# Eighteen variants of a nanobody against DNA polymerase III subunit chi

The target is DNA polymerase III subunit chi from Gammaproteobacteria.

Target sequence: MPQVEFYSIESQSDSSSDSSSDSKSDSSSGSKPEAKPSKLPIAHIVEVITRGYRKGQKIFINAESKYQAEMLDEKLWTQDAKSFLPHQLVGEDENTKPPIEIGFGQNPSIRADILINLADEVPAFYQPMKWIFEYAYGDEEKKEKARAKFRFYRQQNCLINHRKISG

Starting nanobody, numbered sequentially along the chain: EVQLVESGGGVVQPGGSLRLSCAASGFTFSDYGMSWVRQAPGKGPEWVSSIGPKFGTTLYADSVKGRFTISRDNSKNTLYLQMNSLRPEDTALYYCARDVRIGGQLHIDYSSQGTLVTVSS

Predicted complex (target, then binder):
């Protein structure tokens, strides 16, 4: 069973004093404004990819869309050999199988050790992975989908490490 | 036919600024990454900066970070290089290039003729 690293991404909001009190008053207005939705932590994702690659692990990124897959493909650009991260979009070159592959719903063409899942659902190919990275970020709709993924992994008896990081 | 035509070179004092432009035609500009390359007198080509086709990814050589800014306007098919805090060692022929990545690595398949930038007192 894969080990699931589940990250809740917090927006950095400047709430200087937070004395929330549970009072039963007749007026229920005055909730503080909701913080802006957190963003996909691209820097954290790139660090996971970089560490995994340097340890000789193979990585599949399951993007939520073709647009996101292409953005991540571009974000992994480098220009020197020490920082080079060999990668491709799934299906781009059938003869080359670099250790980092990006899809948006397709099955991996490599036998990956690490799944970075950015899609709303857990992909059917998750079971052979050693590690799965999940992110809870964005608006309430996206956070609800992340909670559903968390429940899915629990129902499958996966080990889950839940962490909070700043976005 | 692919065409890349640069402009904006000239003579400037140290600490000064210049903005280079590169007008592209003959291809779908927004499908390609773009790069700036320079060649100082008596030296080989040196990569300066790259910009991705769609998502604003920018890369800079260490020698120009914080001083140079690459940008593009896909609606005008134009690439730019804003060069600030210029130094004598920035003196070179600057040319723009179409950048197709192979496995994430820089690969230039077409380049312009170049515009001369001279930084001297």
């Amino acid at each position: 069973m894969p080990q699931v690293e589940f990250y809740s991404i917090e927006s950095q909001s400047d709430s200087s004093s937070d004395s929330s009190s549970d009072s039963k008053s007749d007026s229920s207005s005055g909730s503080k404004p909701e913080a802006k939705p957190s963003k996909l932590p691209i820097a954290h994702i790139v660090e996971v990819i970089t560490r995994g690659y340097r340890k000789g692990q193979k990585i599949f990124i399951n993007a939520e869309s073709k647009y996101q897959a292409e953005m991540l493909d571009e974000k992994l650009w480098t220009q020197d050999a020490k920082s080079f991260l060999p990668h491709q979009l799934v299906g781009e070159d059938e003869n080359t199988k670099p250790p980092i592959e990006i899809g948006f719903g397709q099955n991996p063409s490599i036998r990956a050790d690490i799944l970075i899942n950015l899609a709303d659902e857990v992909p059917a190919f998750y079971q052979p992975m050693k590690w799965i990275f999940e992110y809870a970020y964005g608006d309430e709709e996206k956070k609800e989908k992340a909670r559903a993924k968390f429940r899915f992994y629990r129902q499958q008896n996966c080990l889950i490490n839940h962490r909070k990081i700043s976005g | 036919e692919v065409q890349l035509v640069e402009s904006g070179g000239g003579v400037v004092q140290p600490g000064g600024s210049l903005r280079l432009s590169c007008a592209a035609s003959g291809f779908t500009f927004s499908d390609y990454g773009m790069s700036w390359v320079r060649q100082a007198p008596g030296k080989g080509p040196e990569w300066v900066s790259s910009i991705g086709p769609k998502f604003g990814t920018t890369l800079y050589a260490d020698s120009v970070k914080g001083r140079f800014t690459i940008s593009r306007d896909n609606s005008k098919n134009t690439l730019y290089l804003q060069m600030n805090s210029l130094r004598p060692e920035d003196t070179a022929l600057y040319y723009c290039a179409r950048d197709v990545r192979i496995g994430g690595q820089l690969h230039i398949d077409y380049s312009s003729q170049g515009t001369l930038v001279t930084v001297s007192s």

All structures here are computed, so every effect on binding is a prediction rather than a measurement.

## 1. F55H

Problem: The binder's Phe55 lies against the target's Tyr67, Glu70, Met71 and Glu74, with a backbone hydrogen bond to Glu74. How does histidine compare?

Solution: F55H is predicted to weaken binding, and the model cannot place the variant reliably. A smaller, more polar ring probably covers this helical patch less well.

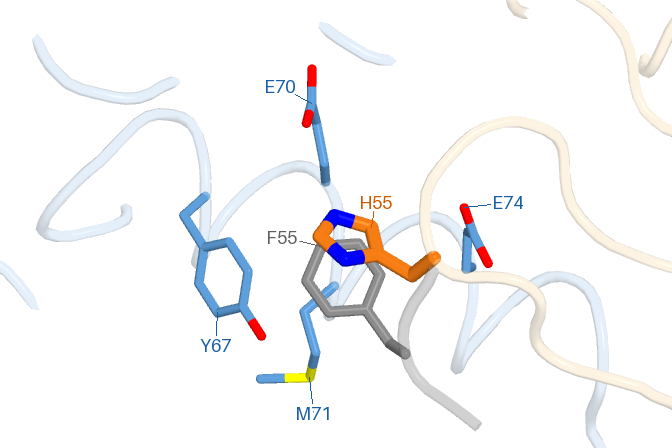
F55H, with the old side chain in gray, the new one in orange, and target residues Tyr67, Glu70, Met71 and Glu74 in blue. Each close-up shows one of several predicted models, with close polar atoms joined by dashes; only those that persist from model to model count as bonds in the text.

## 2. G104T

Problem: The binder's Gly104 only grazes the target's Trp77, Thr78, Phe84 and His87. What happens with threonine here?

Solution: The variant ranks worse, and its placement is uncertain. The loop may need glycine's flexibility or lack room for a branched side chain.

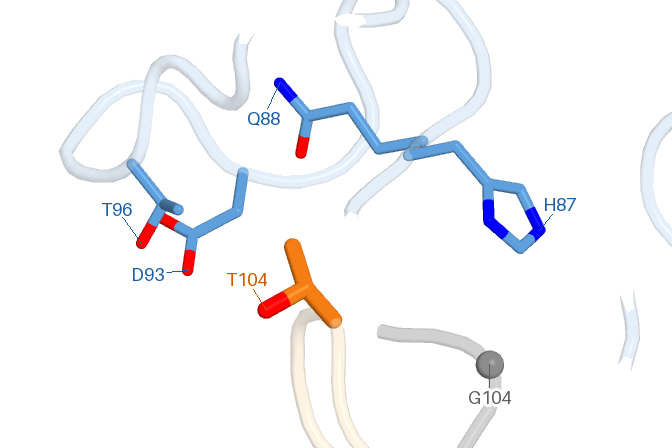
G104T overlaid on the baseline pose, near target residues His87, Gln88, Asp93 and Thr96.

## 3. Y32R

Problem: The binder's Tyr32 has no lasting contact with the target. Does switching it to arginine matter?

Solution: Y32R ranks worse, with no dependable binding pose. Contacts do not explain this, though the tyrosine might support the shape of its own loop.

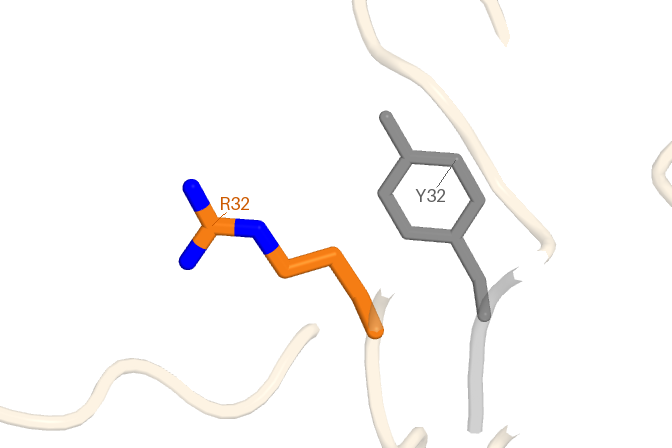
Y32R, with no target residue near enough to show.

## 4. Q105F

Problem: The binder's Gln105 rests against the target's Phe84. What does phenylalanine do in its place?

Solution: Q105F is predicted to strengthen binding and becomes the baseline. The ring retains the Phe84 contact and also reaches the target's Thr78 and Gln79, probably burying more surface than the polar amide. Elsewhere, binder Lys54 gains a salt bridge to target Glu70, and the backbone of binder Gly103 hydrogen-bonds to target His87.

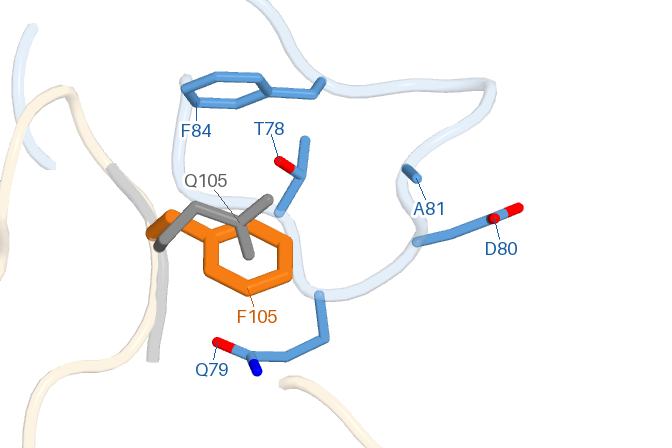
Q105F beside target residues Thr78, Gln79, Asp80, Ala81 and Phe84.

## 5. T57N

Problem: The binder's Thr57 sits against the target's Glu74, hydrogen-bonding to it through both backbone and side chain. How does asparagine fare?

Solution: It ranks worse than the baseline, and no reliable pose emerges. In this setting, the longer amide may not reproduce the geometry of threonine's hydroxyl bond.

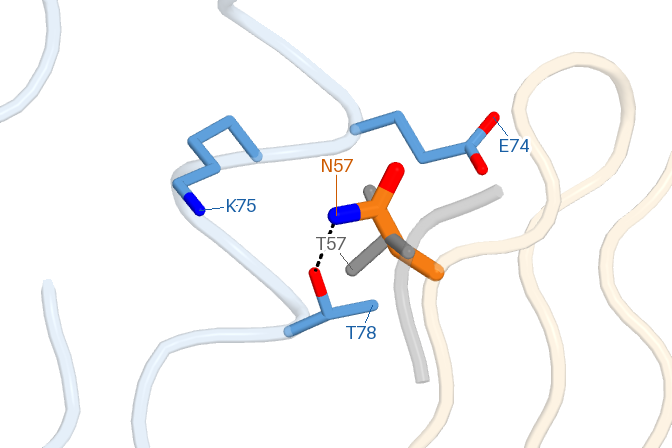
T57N beside target residues Glu74, Lys75 and Thr78.

## 6. S50R+F55M+R101Q

Problem: The binder's Ser50 brushes target Gln79, and its Phe55 covers the patch around target Met71. Its Arg101 leans on target Trp77 and hydrogen-bonds to Gln79 and the Thr78 backbone. What follows from S50R+F55M+R101Q?

Solution: Predicted binding weakens sharply, leaving no trustworthy pose. Crowding at position 50, loss of the ring and loss of arginine's hydrogen bonds could each contribute.

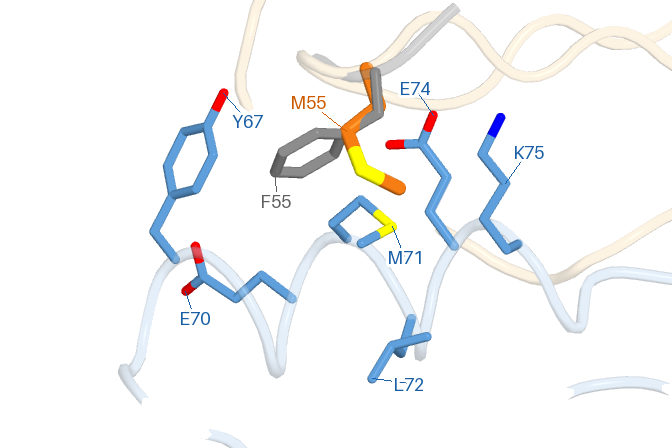
F55M overlaid on the baseline pose, near target residues Tyr67, Glu70, Met71 and Glu74.

## 7. T57S

Problem: The binder's Thr57 both touches and hydrogen-bonds to target Glu74. What if serine keeps the hydroxyl and removes the methyl group?

Solution: T57S ranks worse and cannot be placed with confidence. A hydroxyl alone seems insufficient, perhaps because the methyl adds packing or helps orient it.

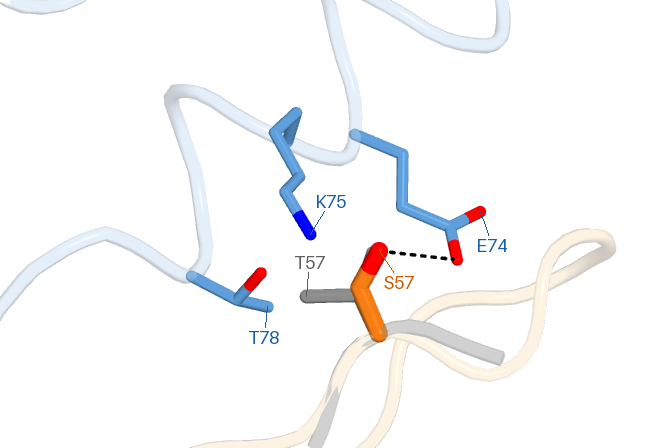
T57S near target residues Glu74, Lys75 and Thr78.

## 8. L59Y

Problem: The binder's Leu59 lies against the target's Trp77 and Thr78. How does tyrosine change things?

Solution: L59Y ranks better and joins Q105F in the baseline. Tyr59 contacts target Trp77 and Gln79 and hydrogen-bonds to the backbone of Glu74 and Lys75. A ring tipped with a hydroxyl likely suits this partly polar surface. Binder Phe105 also reaches target Asp80, and binder Leu106 gains a main-chain hydrogen bond with target Thr78.

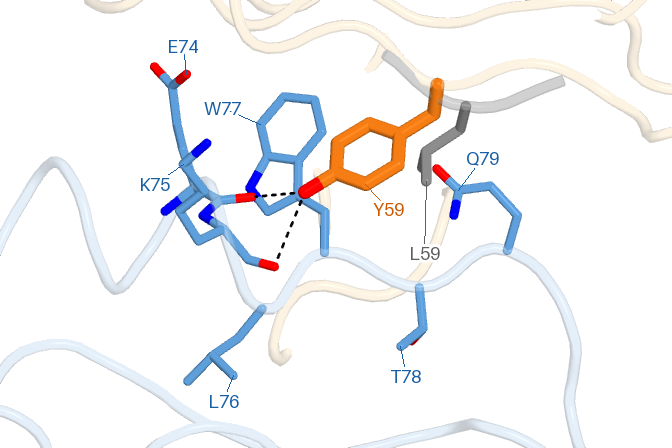
L59Y alongside target residues Glu74 through Gln79.

## 9. L106R

Problem: The binder's Leu106 touches target Gln79 and shares that main-chain bond with Thr78. What is the effect of arginine?

Solution: L106R is predicted to weaken binding. The pose shifts, with Arg106 against target Trp77 and Phe84 and binder Arg101 forming a salt bridge to target Asp73. However, binder Tyr59 loses its hydrogen bonds to the target backbone, and binder Trp47 leaves Gln79. Those losses may outweigh the gains.

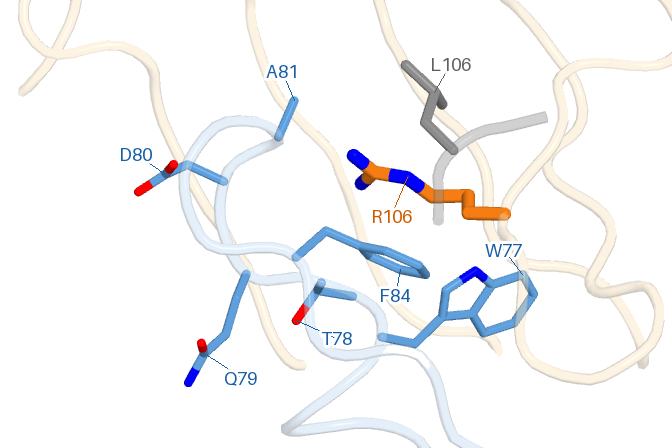
L106R near target residues Trp77, Thr78, Gln79 and Phe84.

## 10. T57R

Problem: The binder's Thr57 hydrogen-bonds to the target's negatively charged Glu74. How does a positively charged arginine compare?

Solution: T57R ranks far worse, with no convincing pose. Arginine is probably too long for this close contact, and the target's neighboring Lys75 may repel it.

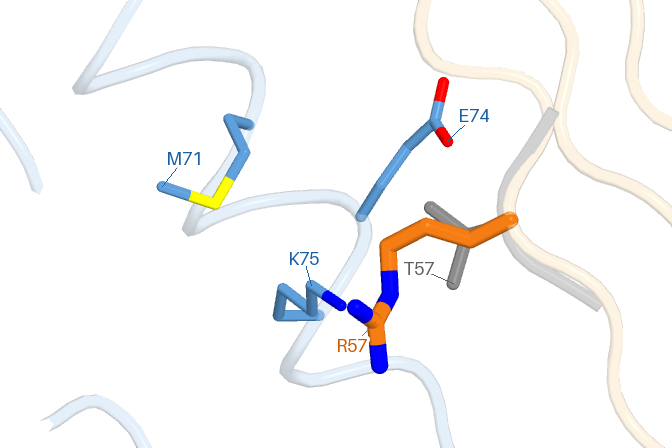
T57R overlaid on the baseline pose, near target residues Met71, Glu74 and Lys75.

## 11. Y59L+F105R+L106R

Problem: The binder's Tyr59 bonds to the target backbone at Glu74 and Lys75. Its Phe105 covers target Thr78, Gln79, Asp80 and Phe84, while its Leu106 meets Thr78 and Gln79. Where does Y59L+F105R+L106R rank?

Solution: It ranks worse. In a shifted pose, Leu59 touches target Gln79 and Asp80, Arg105 only skims Phe84, and Arg106 meets Trp77 and Phe84. Losing the tyrosine's bonds and the phenylalanine's packing plausibly hurts, though the effects are entangled.

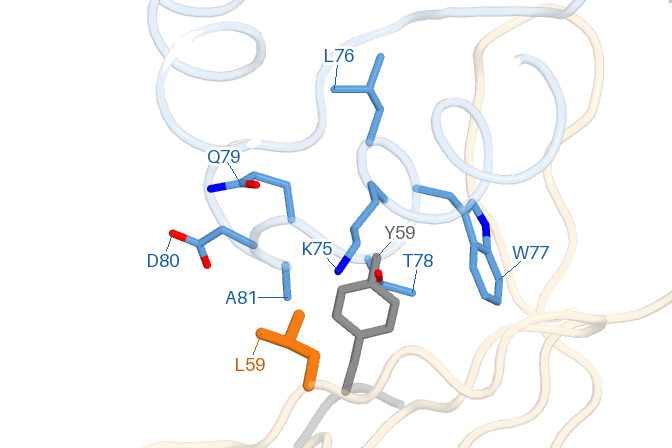
Y59L beside target residues Lys75 through Ala81.

## 12. G52Y+K54Y+G56K

Problem: The binder's Gly52 and Gly56 lightly touch target Glu74, while its Lys54 forms a salt bridge with target Glu70 and a backbone hydrogen bond to Glu74. How does the loop respond to G52Y+K54Y+G56K?

Solution: Binding is predicted to weaken greatly, and the pose is unresolved. The edits remove a charge pair and add bulk where the loop may need to turn tightly.

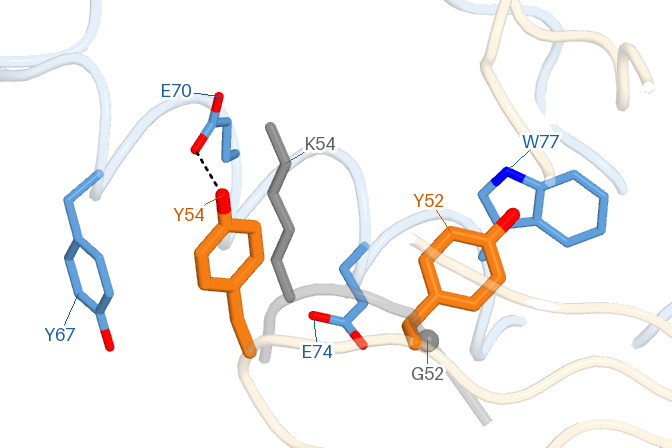
K54Y and G52Y near target residues Tyr67, Glu70, Glu74 and Trp77.

## 13. G52T

Problem: The binder's Gly52 makes only glancing contact with target Glu74 and Trp77. What does G52T do alone?

Solution: This variant ranks far worse and has no reliable placement. Having no side chain here may be what lets the loop approach the target helix.

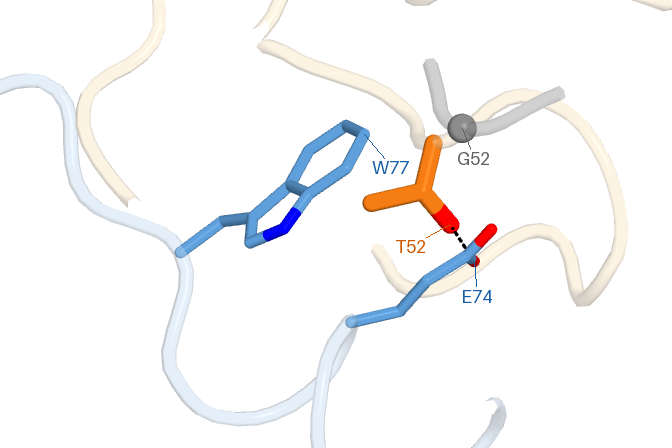
G52T beside target residues Glu74 and Trp77.

## 14. F105R

Problem: The binder's Phe105 rests on target Thr78, Gln79, Asp80 and Phe84. With both an acid and a ring nearby, how does arginine fare alone?

Solution: Predicted binding is much weaker, and the model settles on no clear pose. The site appears to value ring packing over a possible charge pair. The same edit accompanies a smaller loss in variant 11, suggesting that its cost depends on its neighbors.

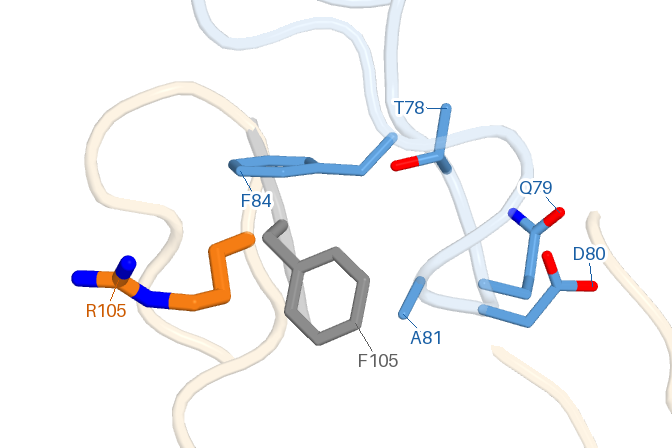
F105R near target residues Thr78, Gln79, Asp80 and Phe84.

## 15. G33F+T57N+L106R

Problem: The binder's Gly33 grazes target Trp77, its Thr57 bonds to target Glu74, and its Leu106 meets target Thr78 and Gln79. What does G33F+T57N+L106R produce?

Solution: The variant ranks far better, and all three edits enter the baseline. The pose shifts, setting Phe33 against target Glu74 and Trp77, and Arg106 against Trp77 and Phe84. Asn57 hydrogen-bonds to target Glu74 and Lys75, and binder Arg101 gains a salt bridge to target Asp73. In exchange, the binder's Trp47 leaves Gln79, its Pro53 leaves Trp77, and its Tyr59 loses the bond to Glu74.

T57N and L106R each rank worse as single edits. The new ring may favor a pose that suits them, but G33F is never tested alone, so the credit belongs to the combination.

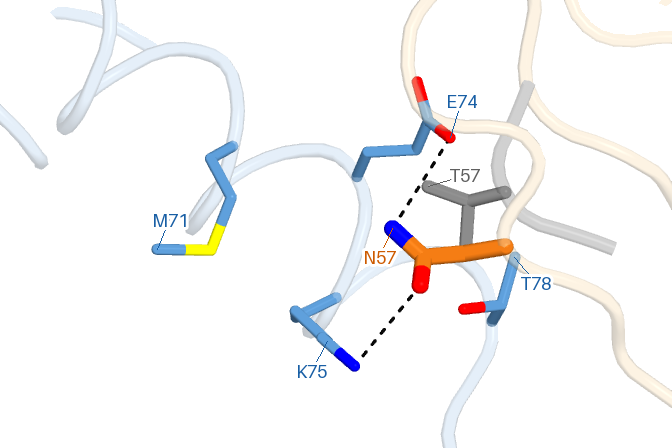
T57N among target residues Met71, Glu74, Lys75 and Thr78.

## 16. F55Y

Problem: The binder's Phe55 still covers target Tyr67, Glu70, Met71 and Glu74. What does adding a hydroxyl do?

Solution: F55Y is predicted to weaken binding. Tyr55 keeps those contacts and adds a hydrogen bond to Glu70, but binder Gly56 loses its backbone bond to Glu74. The new bond may not repay that loss and the cost of stripping water from the hydroxyl.

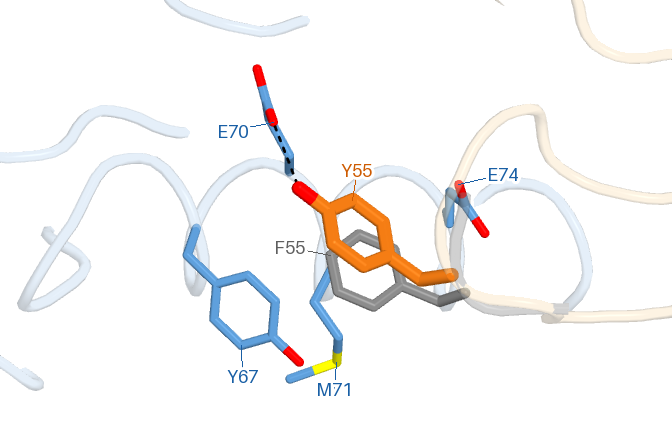
F55Y against target residues Tyr67, Glu70, Met71 and Glu74.

## 17. F55L+N57F+R101K

Problem: The binder's Phe55 covers the patch around target Met71, and its Asn57 bonds to target Glu74 and Lys75. Its Arg101 forms salt bridges with target Asp73 and Glu92, hydrogen-bonds to His87, and touches Trp77 and Gln88. How does F55L+N57F+R101K compare?

Solution: It ranks far worse. Leu55 no longer reaches target Glu70, and Phe57 offers packing without hydrogen bonds. Lys101 keeps both salt bridges but loses His87 and Gln88. No single edit can be blamed, but charge and bulk seem to be poor substitutes for specific hydrogen bonds.

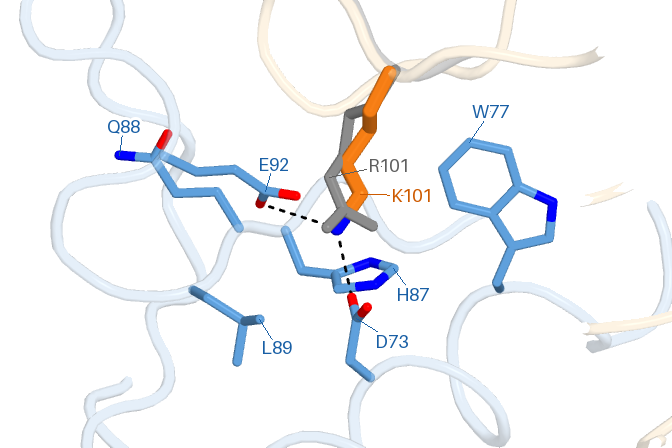
R101K among target residues Asp73, Trp77, His87, Gln88 and Glu92.

## 18. F33W

Problem: The binder's Phe33 sits against target Glu74 and Trp77. What happens with the larger tryptophan?

Solution: F33W is predicted to weaken binding substantially. Trp33 touches the same residues, but binder Asn57 loses its packing against target Lys75 and Thr78, and binder Arg101 loses target Gln88. The bigger ring may wedge the surrounding interface apart.

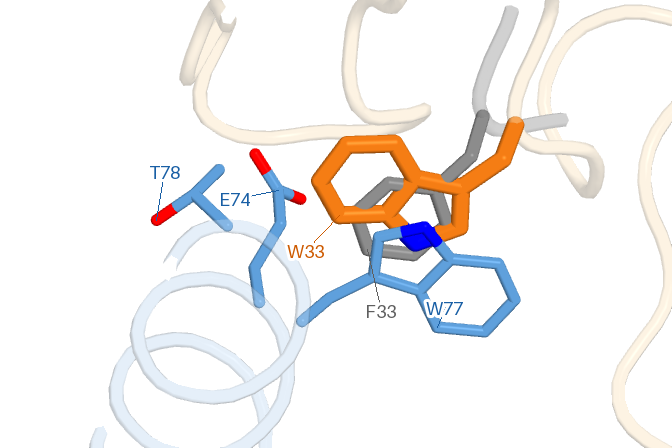
F33W beside target residues Glu74, Trp77 and Thr78.

## What this target wants from a binder

The best design is variant 15, which carries G33F+T57N+L59Y+Q105F+L106R and ranks far better than the start, with a confidently predicted interface.

Final sequence: EVQLVESGGGVVQPGGSLRLSCAASGFTFSDYFMSWVRQAPGKGPEWVSSIGPKFGNTYYADSVKGRFTISRDNSKNTLYLQMNSLRPEDTALYYCARDVRIGGFRHIDYSSQGTLVTVSS

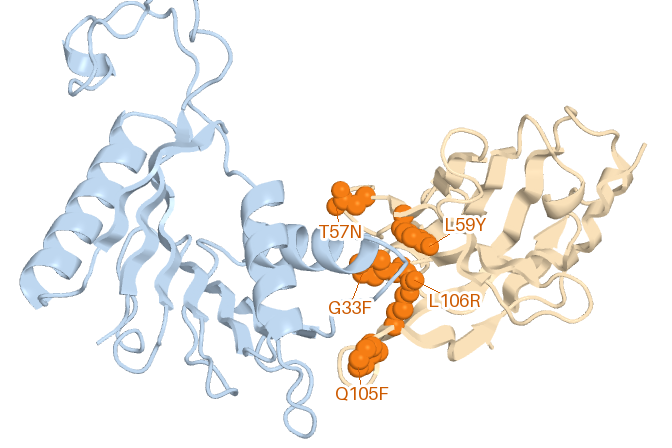
The final complex, with the target in pale blue, the binder in pale orange, and side chains that differ from the start as orange spheres.

Along the target helix bearing Glu74 and Trp77, the predictions favor phenylalanine at binder positions 33 and 55, with Lys54 pairing with target Glu70. Position 57 calls for a compact hydrogen-bonding side chain: threonine in the earlier pose, or asparagine alongside Phe33 and Arg106. Arg106, which lies on target Trp77 and Phe84, is likewise favored only in that combination.

The models also favor Arg101 in the binder, linking the target's Asp73, His87 and Glu92. Aromatic rings are preferred at binder positions 59 and 105, where Tyr59 ends up against target Thr78 and Ala81, and Phe105 against target Pro86.

The predictions argue against replacing the binder's Gly52 or Gly104 with threonine, placing arginine at 32, 57 or 105, making the ring at 55 more polar, or enlarging the ring at 33.